# Minibinder variants against an iron-sulfur cluster repair di-iron protein

The target is the iron-sulfur cluster repair di-iron protein from a Flavobacteriales bacterium.

Target sequence: MLHHNCLLYYITDIYYLKVRIIRICYDFLLFSGHMLQSEEYFDMLDSWNLDDLVDHITNTHHAYLKANYPLILKLIDKLDFTTQSDVIREIKVLFTQFTDDLAIHLVKEEEVLFPYFKKLAESKSAGSKIEPATFGTLSRPIEMMEEDHDDSHDIMDRIKELTNNFTAPQDAEPSIHFLYFKLKEFDADLETHHELENKLLFTKASILEKELEIN

Starting binder: QTVEEQIDEFAAEEVEEEEDDEELDEAELDELALDVLALINFARFQLFQALENMTGRDQVAPILDIAREHKRLVKKYERVQPRRRRARARRAAQ

Predicted complex (target, then binder):
């Protein structure tokens, strides 16, 4: 009896320590999450040239995605195994589809589109003409990237509905609360990331392409 | 000191105010704000990673160190943004 209660208390103790730390940090974590969607963040980046903006998005938002989605998948897999929950299984299907699509999307951006944006920026600073891209003008590739963004948000919106806006039931185990908090963080970064691309990056690239009279 | 006492002490801590000892123009304040925001995002990632991997009470102290750094950076950002907005407003008025 006493040995069993001590072991159970220790396991519960670690979970309660995690929850206490998260609860103390909660306001600062929420505030810093909201910074990613702030007008001030967009305002600071609006004045940047195309080359610097490409580097910023690659080194912050793309790096965040690459670092975080494998950890979220691992957590989902662990919870699917331990809970056998229909909700967790559906989250697993949706998030796996999302990450498969994301991997292809990032290759398109980082290996084709962003290098071309850097060439446009180089051409402007050097005053030289640039050879036409194999895809023609930017309008079609940008439209394709925006469609990829919409598809990704549709999947994340399904997860958001499934999880009641990333809100775990009060009596859910701590690992469920942790998963939902991570998904909420990830969704917020993804929204900011795609808004930067759609409203700032792609706009700046399109304006520069037109300015350089590339047809 | 027990881990419970360490957590309680962290909960009661106030972030020590850092001096704004440099005169920075709008571009320098923008750069500072973005640098601090990048550090905030990194510290958030570290904190969540450390909490996920926490399996013992001996990990509380290093986790609280990450949480302190995150809190310090958030407070730094809160101080930088009003300075940045004022610098931008002054330039626009010229």
């Amino acid at each position: 009896m006493l040995h069993h209660n001590c072991l159970l208390y220790y396991i519960t103790d670690i979970y309660y320590l995690k929850v206490r730390i998260i609860r103390i940090c909660y306001d600062f974590l929420l505030f810093s999450g909201h910074m990613l969607q702030s007008e001030e963040y967009f305002d600071m980046l609006d004045s940047w040239n195309l080359d610097d903006l490409v580097d910023h998005i690659t080194n912050t938002h793309h790096a965040y995605l690459k670092a975080n989605y494998p950890l979220i998948l691992k957590l989902i897999d662990k919870l699917d195994f331990t809970t056998q929950s229909d909700v967790i299984r559906e989250i697993k299907v949706l998030f796996t589809q999302f990450t498969d699509d994301l991997a292809i999307h990032l290759v398109k951006e980082e290996e084709v589109l962003f290098p071309y944006f850097k060439k446009l920026a180089e051409s402007k600073s050097a005053g030289s003409k640039i050879e036409p891209a194999t895809f023609g003008t930017l309008s079609r590739p940008i439209e394709m990237m925006e469609e990829d963004h919409d598809d990704s948000h549709d999947i994340m919106d399904r997860i958001k509905e499934l999880t009641n806006n990333f809100t775990a039931p009060q009596d859910a185990e701590p690992s469920i609360h942790f998963l939902y908090f991570k998904l909420k963080e990830f969704d917020a970064d993804l929204e900011t990331h795609h808004e930067l691309e759609n409203k700032l990056l792609f706009t700046k690239a399109s304006i520069l392409e037109k300015e350089l009279e590339i047809n | 000191q027990t881990v419970e006492e360490q957590i309680d002490e962290f909960a009661a801590e106030e972030v020590e105010e850092e001096e704004d000892d440099e005169e920075l123009d709008e571009a320098e304040l923008d750069e500072l704000a973005l640098d601090v925001l990048a550090l905030i995002n990194f510290a958030r990632f570290q904190l969540f990673q450390a909490l996920e991997n926490m399996t013992g009470r001996d990990q509380v102290a290093p986790i609280l160190d990450i949480a302190r750094e995150h809190k310090r950076l958030v407070k730094k950002y809160e101080r930088v943004q009003p300075r940045r907005r004022r610098a931008r407003a002054r330039r626009a008025a010229q």

All structures and binding outcomes here are computed predictions, not experimental measurements.

## Step 1: T55W

Problem: What does tryptophan do in place of the binder's loop threonine?

Solution: T55W greatly underperforms the starting baseline in silico and is dropped. T55 only grazes target Y10 and I14, and the variant has no reliable pose. The loop may lack room for so large a ring.

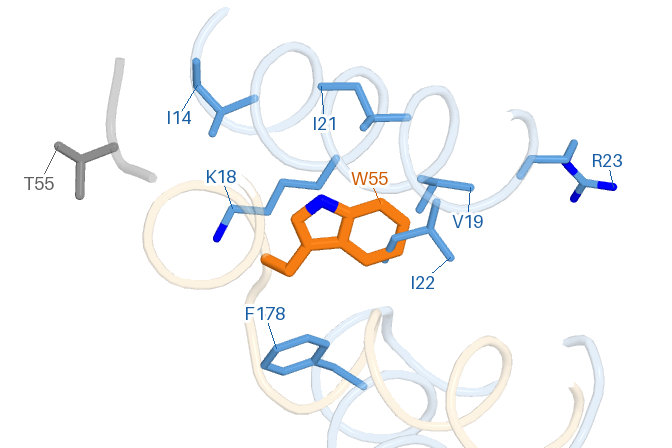
T55W overlaid on the earlier pose, with the old side chain gray, the new one orange and target residues, including I14, K18 and I22, blue. Throughout, dashed lines are the polar contacts of just the one model drawn; the text follows the consensus of the predictions, so the two can differ.

## Step 2: A11E

Problem: How does an added negative charge in helix 1 fare?

Solution: A11E roughly matches the baseline in silico and is not kept. Glutamate preserves alanine's packing against target I24 and adds a salt bridge to target R20, whose benefit may be offset by the cost of shedding water.

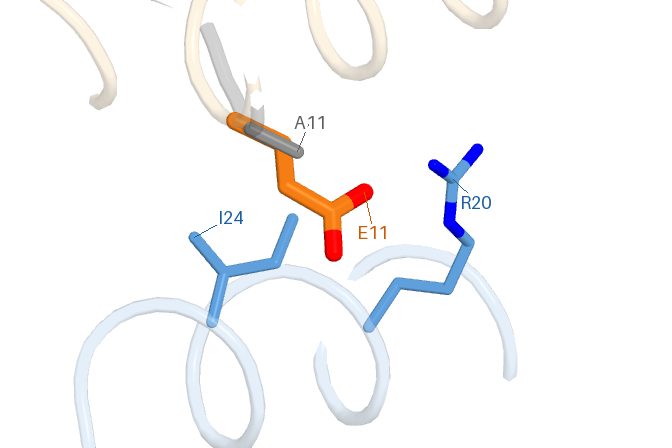
A11E beside target R20 and I24.

## Step 3: L34N + G56F

Problem: What follows from asparagine in helix 2 and phenylalanine in the loop?

Solution: The pair underperforms heavily in silico and is discarded. L34 lies against target Y41, M44, L45 and W48, while G56 skims target Y10 and I14. The variant cannot be placed confidently, perhaps through lost hydrophobic packing, a crowded loop or both.

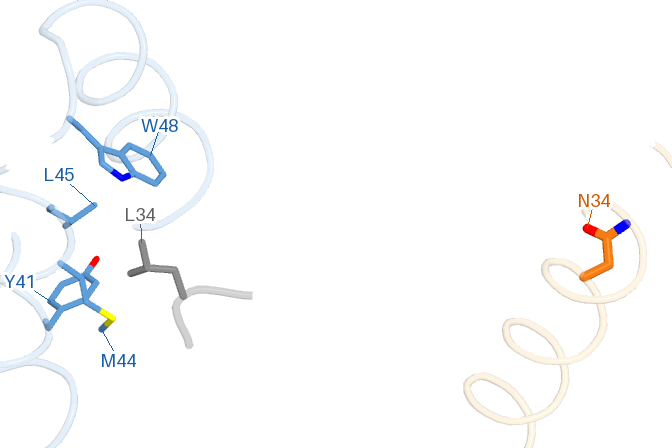
L34N overlaid on the earlier pose, near target Y41, M44, L45 and W48.

## Step 4: K71L

Problem: What if a helix 3 lysine becomes leucine?

Solution: K71L outperforms the baseline in silico and replaces it. Both side chains touch target F28, but uncharged leucine plausibly suits that aromatic ring better. The pose also shifts: binder L37 reaches target A67, and binder N41 meets target L71 and hydrogen-bonds to target K182. Binder L34 leaves target Y41 and L45.

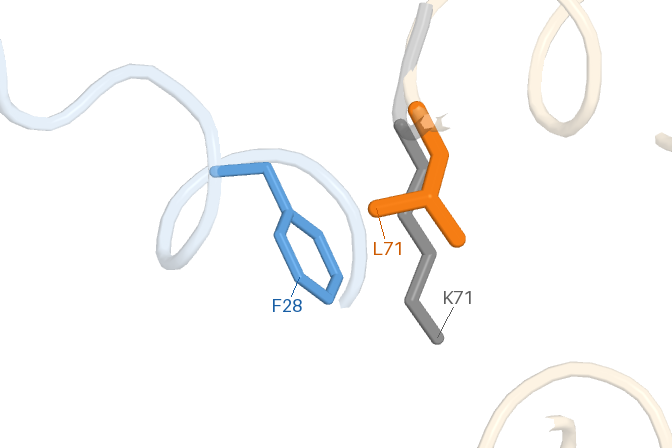
K71L at target F28, with the old binder overlaid on the new pose.

## Step 5: E4M + L51K

Problem: How do methionine in helix 1 and lysine in helix 2 perform together?

Solution: They underperform by a wide margin in silico, so the baseline stands. E4M removes a like charge near target D13, while L51K puts a positive charge where leucine packs against target K18, I21 and I22. No dependable pose emerges. Repulsion from K18 is plausible, but neither change is tested alone.

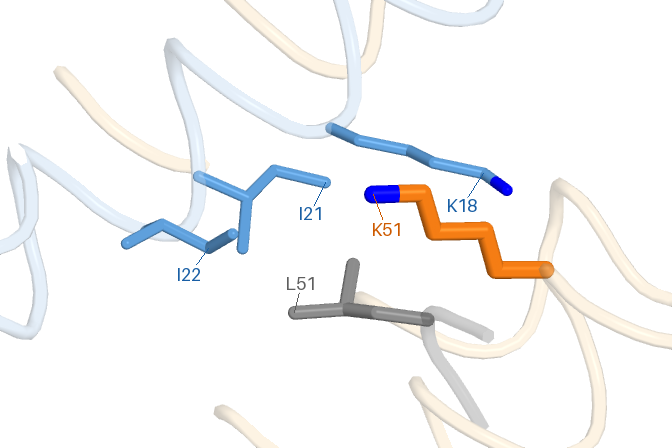
L51K overlaid on the earlier pose, near target K18, I21 and I22.

## Step 6: I63Y

Problem: What happens when tyrosine replaces a helix 3 isoleucine?

Solution: I63Y underperforms in silico and is set aside. I63 rests on target I21, whereas tyrosine finds no lasting partner, suggesting a poor fit for the larger ring. The binder moves, and its I7 also loses target I21.

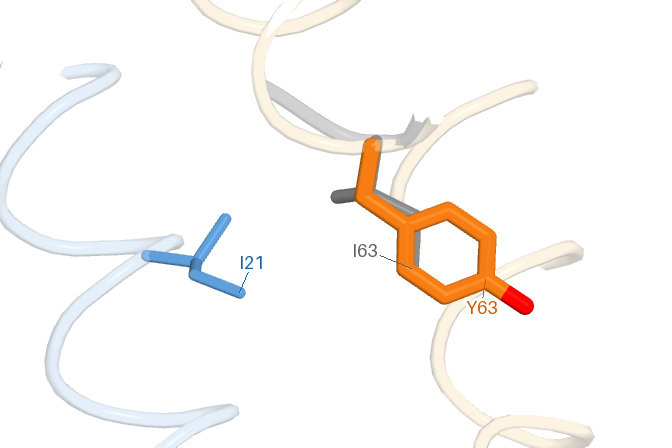
I63Y near target I21.

## Step 7: A67W

Problem: How does enlarging a helix 3 alanine affect the design?

Solution: In silico, A67W underperforms and is not retained. Alanine scarcely reaches target C25, while tryptophan packs against target C25 and F28. The added contacts do not explain the decline.

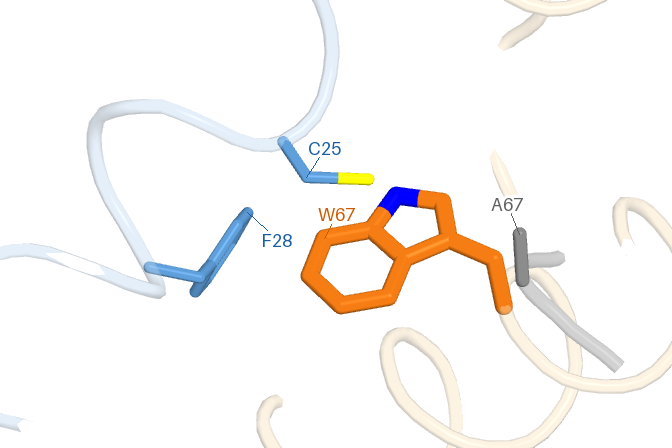
A67W beside target C25 and F28.

## Step 8: F45G + M54L

Problem: What comes of glycine in helix 2 and leucine in the loop?

Solution: This pair underperforms severely in silico and is dropped. F45 sits against target H177, F178 and F181. M54 touches target I14, L17 and K18, with a backbone hydrogen bond to K18. The variant has no trustworthy pose. Glycine removes the ring and may loosen the helix, though branched leucine could also fit poorly.

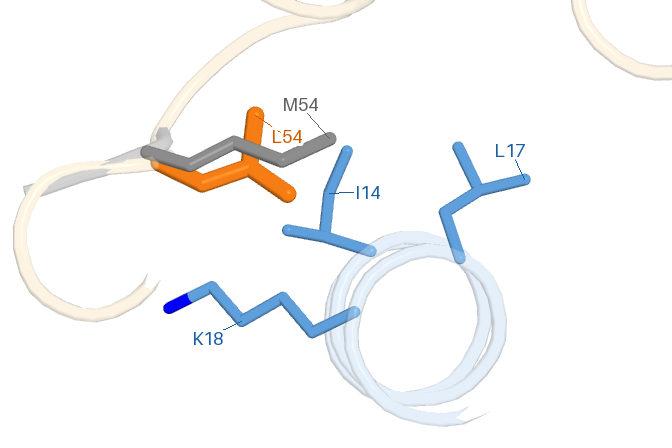
M54L overlaid on the earlier pose, near target I14, L17 and K18.

## Step 9: D8N + L71F

Problem: What if helix 1 loses a charge while helix 3 gains a ring?

Solution: The combination underperforms in silico, leaving the baseline intact. D8's salt bridge to target R20 becomes a hydrogen bond, and F71 touches target F28 as leucine does. Binder E4 picks up a bridge to R20, but binder I7 loses target I21. Either change could be responsible.

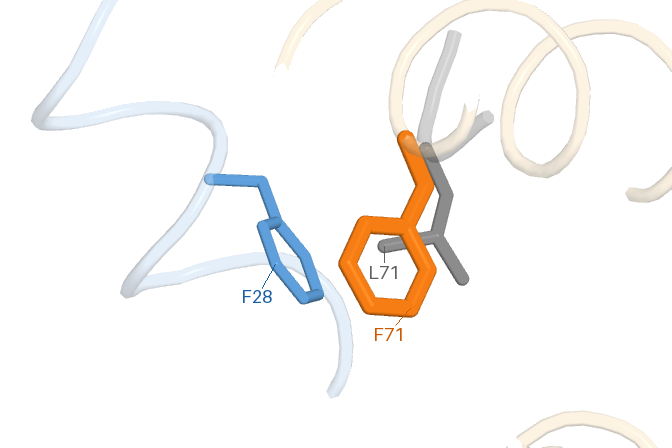
L71F against target F28.

## Step 10: D8K + F48Y

Problem: How does a charge reversal in helix 1 combine with an added hydroxyl in helix 2?

Solution: The variant greatly underperforms in silico and is rejected. K8 loses aspartate's bridge to target R20, which may now repel it. Y48 keeps phenylalanine's contact with target F181, but the pose moves and binder M54 leaves target I14. The two effects cannot be separated.

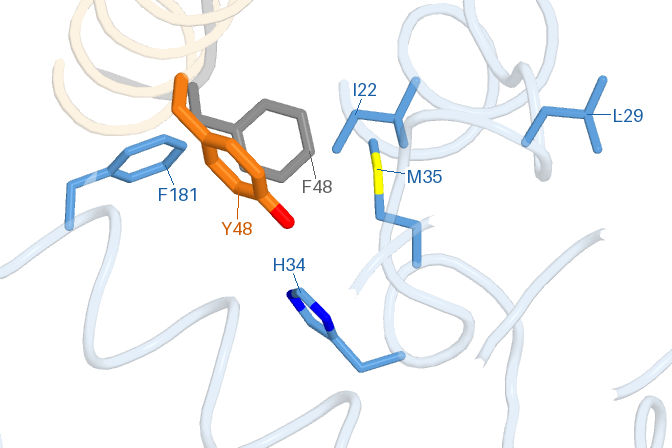
F48Y among target I22, L29, H34, M35 and F181.

## Step 11: V3R + F42M

Problem: What do arginine in helix 1 and methionine in helix 2 bring?

Solution: Together they underperform sharply in silico and are not kept. V3 packs against target L17, whereas arginine has no stable contact in the shifted pose. M42 still meets target F178, though perhaps less snugly than an aromatic ring does.

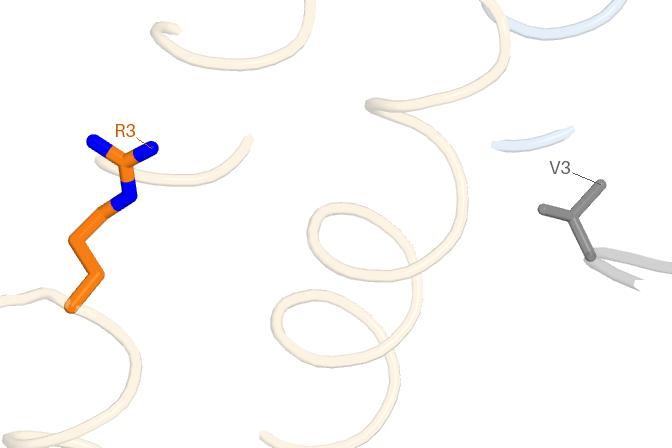
V3R with the old binder overlaid on the new pose and no target residue near enough to draw.

## Step 12: I7Y + L37Y

Problem: How do tyrosines in helices 1 and 2 fare?

Solution: I7Y + L37Y outperforms in silico and becomes the baseline, with K71L retained. Position 7 trades target R20 and I21 for I24. Where L37 touches only target A67, Y37 spans target F31, A67, N68 and L71 and hydrogen-bonds to N68, so tyrosine seems suited to this partly polar patch. Binder L34 gains target P70, L71 and K74, while binder D8 loses its salt bridge. The credit belongs to the pair.

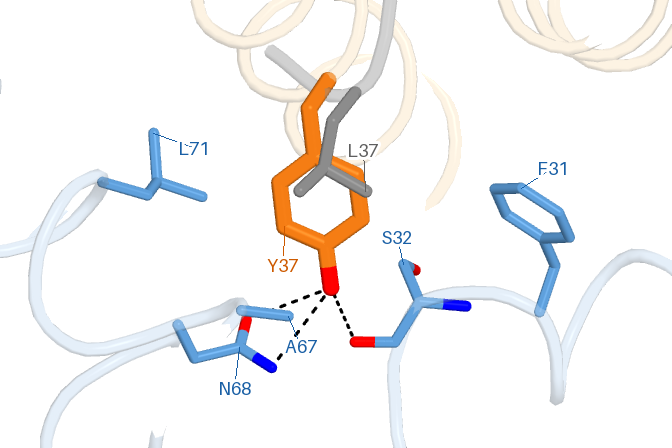
L37Y among target F31, A67, N68 and L71.

## Step 13: F45L + M54Y

Problem: What if helix 2 gives up a ring and the loop acquires one?

Solution: The result strongly underperforms in silico and is discarded. L45 loses phenylalanine's packing against target H177, F178 and F181. M54 touches target L17 and K18, whereas Y54 contacts target Y10, D13, I14 and L17, hydrogen-bonding to Y10 and D13. The pose shifts, and these loop contacts may not repay the lost aromatic packing.

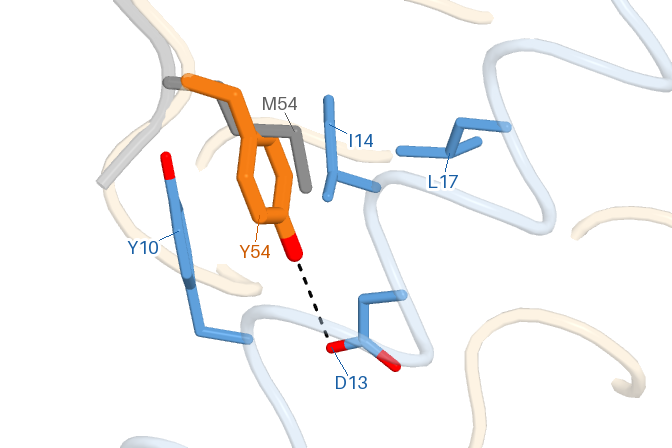
M54Y near target Y10, D13, I14 and L17, with the old binder overlaid on the new pose.

## Step 14: Y7I + L71K

Problem: What happens when binder positions 7 and 71 return to their starting residues?

Solution: The reversion underperforms by far in silico, and the baseline holds. Position 7 moves from target I24 back to R20 and I21, and K71 touches target F28 where leucine no longer has a steady partner. However, the binder shifts and its L34 leaves target P70, L71 and K74. Y37 alone appears insufficient to preserve the baseline's advantage.

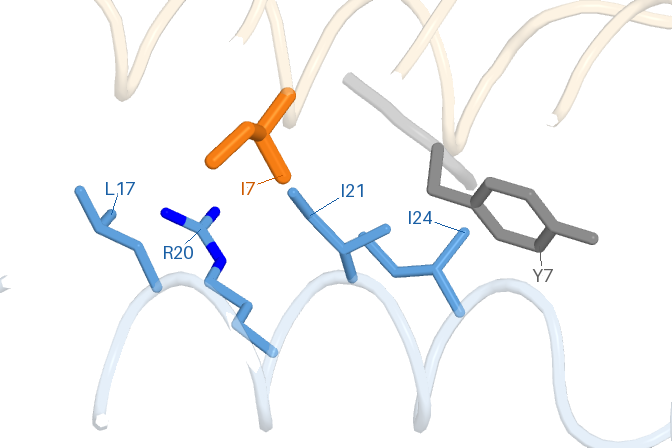
Y7I near target R20, I21 and I24, with the old binder overlaid on the new pose.

## Step 15: Y7L + L71K

Problem: How does leucine at position 7 fare alongside that same lysine?

Solution: This version also greatly underperforms in silico and is dropped. L7 keeps target I24 and adds R20, and K71 meets target F28. Binder L34 again leaves its patch, moving to target M44 and W48. Y7, binder L71 or both may help set the overall pose.

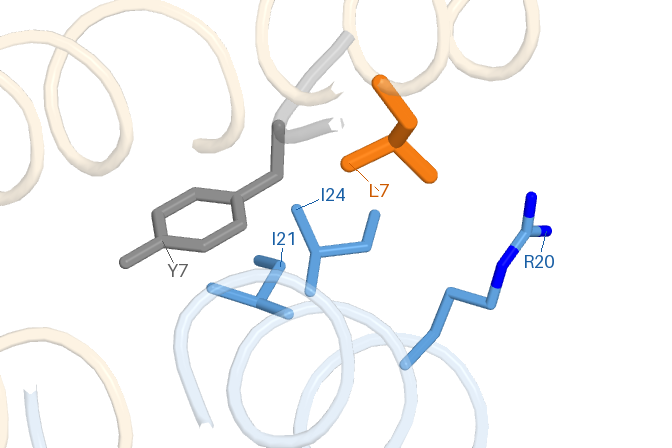
Y7L near target R20, I21 and I24, with the old binder overlaid on the new pose.

## Step 16: I40A + M54L

Problem: What results from alanine in helix 2 and leucine in the loop?

Solution: In silico the pair underperforms heavily and is set aside. I40 contacts target F31 and M54 contacts target L17 and K18, but the variant cannot be placed reliably. Both variants carrying M54L end this way, which casts suspicion on it without isolating it.

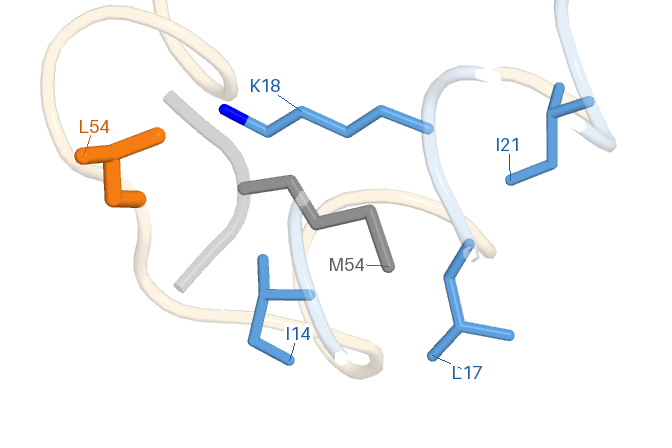
M54L overlaid on the earlier pose, near target I14, L17, K18 and I21.

## Step 17: Y37L + F48L

Problem: What if two helix 2 aromatics become leucines?

Solution: The variant underperforms in silico, so both rings stay. L37 holds target A67 and L71 but loses F31 and the N68 hydrogen bond. L48 keeps target F181 and adds L29. The lost contacts suggest position 37 as the cause, though F48L may contribute.

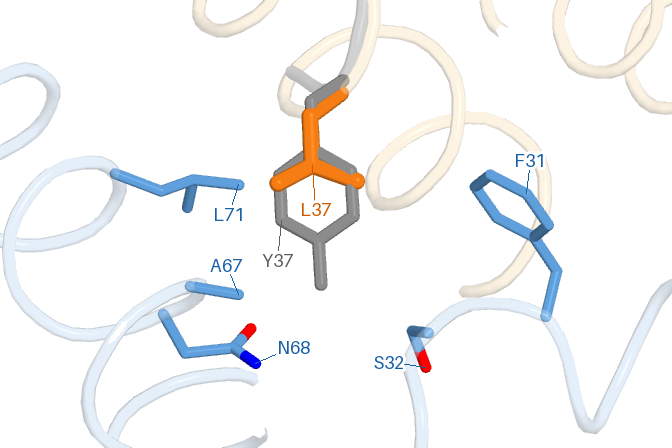
Y37L among target F31, A67, N68 and L71.

## Step 18: A38E + I40L

Problem: How do glutamate and leucine perform close together in helix 2?

Solution: A38E + I40L outperforms the baseline in silico and is kept. A38 only brushes target L71 and F178, whereas E38 packs along target L71, K74 and L75 and forms salt bridges to K74 and K78. L40 gives up isoleucine's contact with target F31. Charge pairing is the likelier explanation, although the changes are not separated.

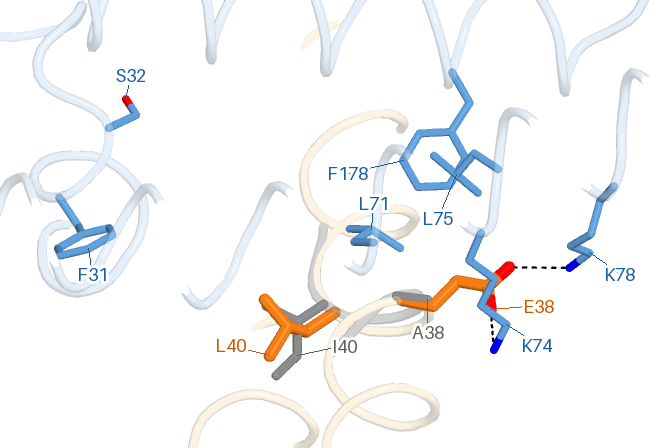
A38E + I40L near target F31, L71, K74, L75 and K78.

## The resulting design

The best design carries I7Y + L37Y + A38E + I40L + K71L. It far outperforms the start in silico and has a confidently predicted interface.

Final binder: QTVEEQYDEFAAEEVEEEEDDEELDEAELDELALDVYELLNFARFQLFQALENMTGRDQVAPILDIAREHLRLVKKYERVQPRRRRARARRAAQ

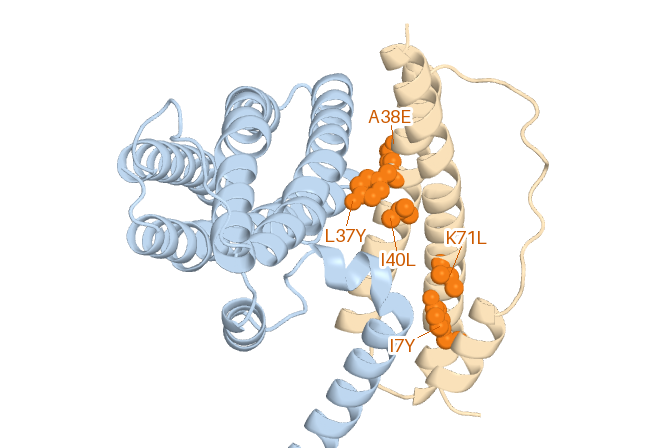
The final complex, with the target pale blue, the binder pale orange and side chains that differ from the start as orange spheres.

## What this target wants from a binder

The predictions favor an interface carried largely by binder helix 2. Hydrophobic L34, hydrogen-bonding Y37 and acidic E38 match the target stretch from A67 to K78. Aromatic F42, F45 and F48 cover the patch around target F178 and F181, while binder N41 and R44 pair with target K182 and E185.

Nonpolar binder L51, M54 and I63 cover the surface around target L17 and I21. The models also prefer binder Y7, against target I24 and C25, together with binder L71, even though that leucine ends without a steady contact.

The predictions disfavor bulky rings at binder positions 55, 63 and 67. Paired changes also suggest avoiding positive charges at 3, 8 and 51, leucine at 54 and loss of the ring at 45. Extra contacts alone do not ensure better predicted binding.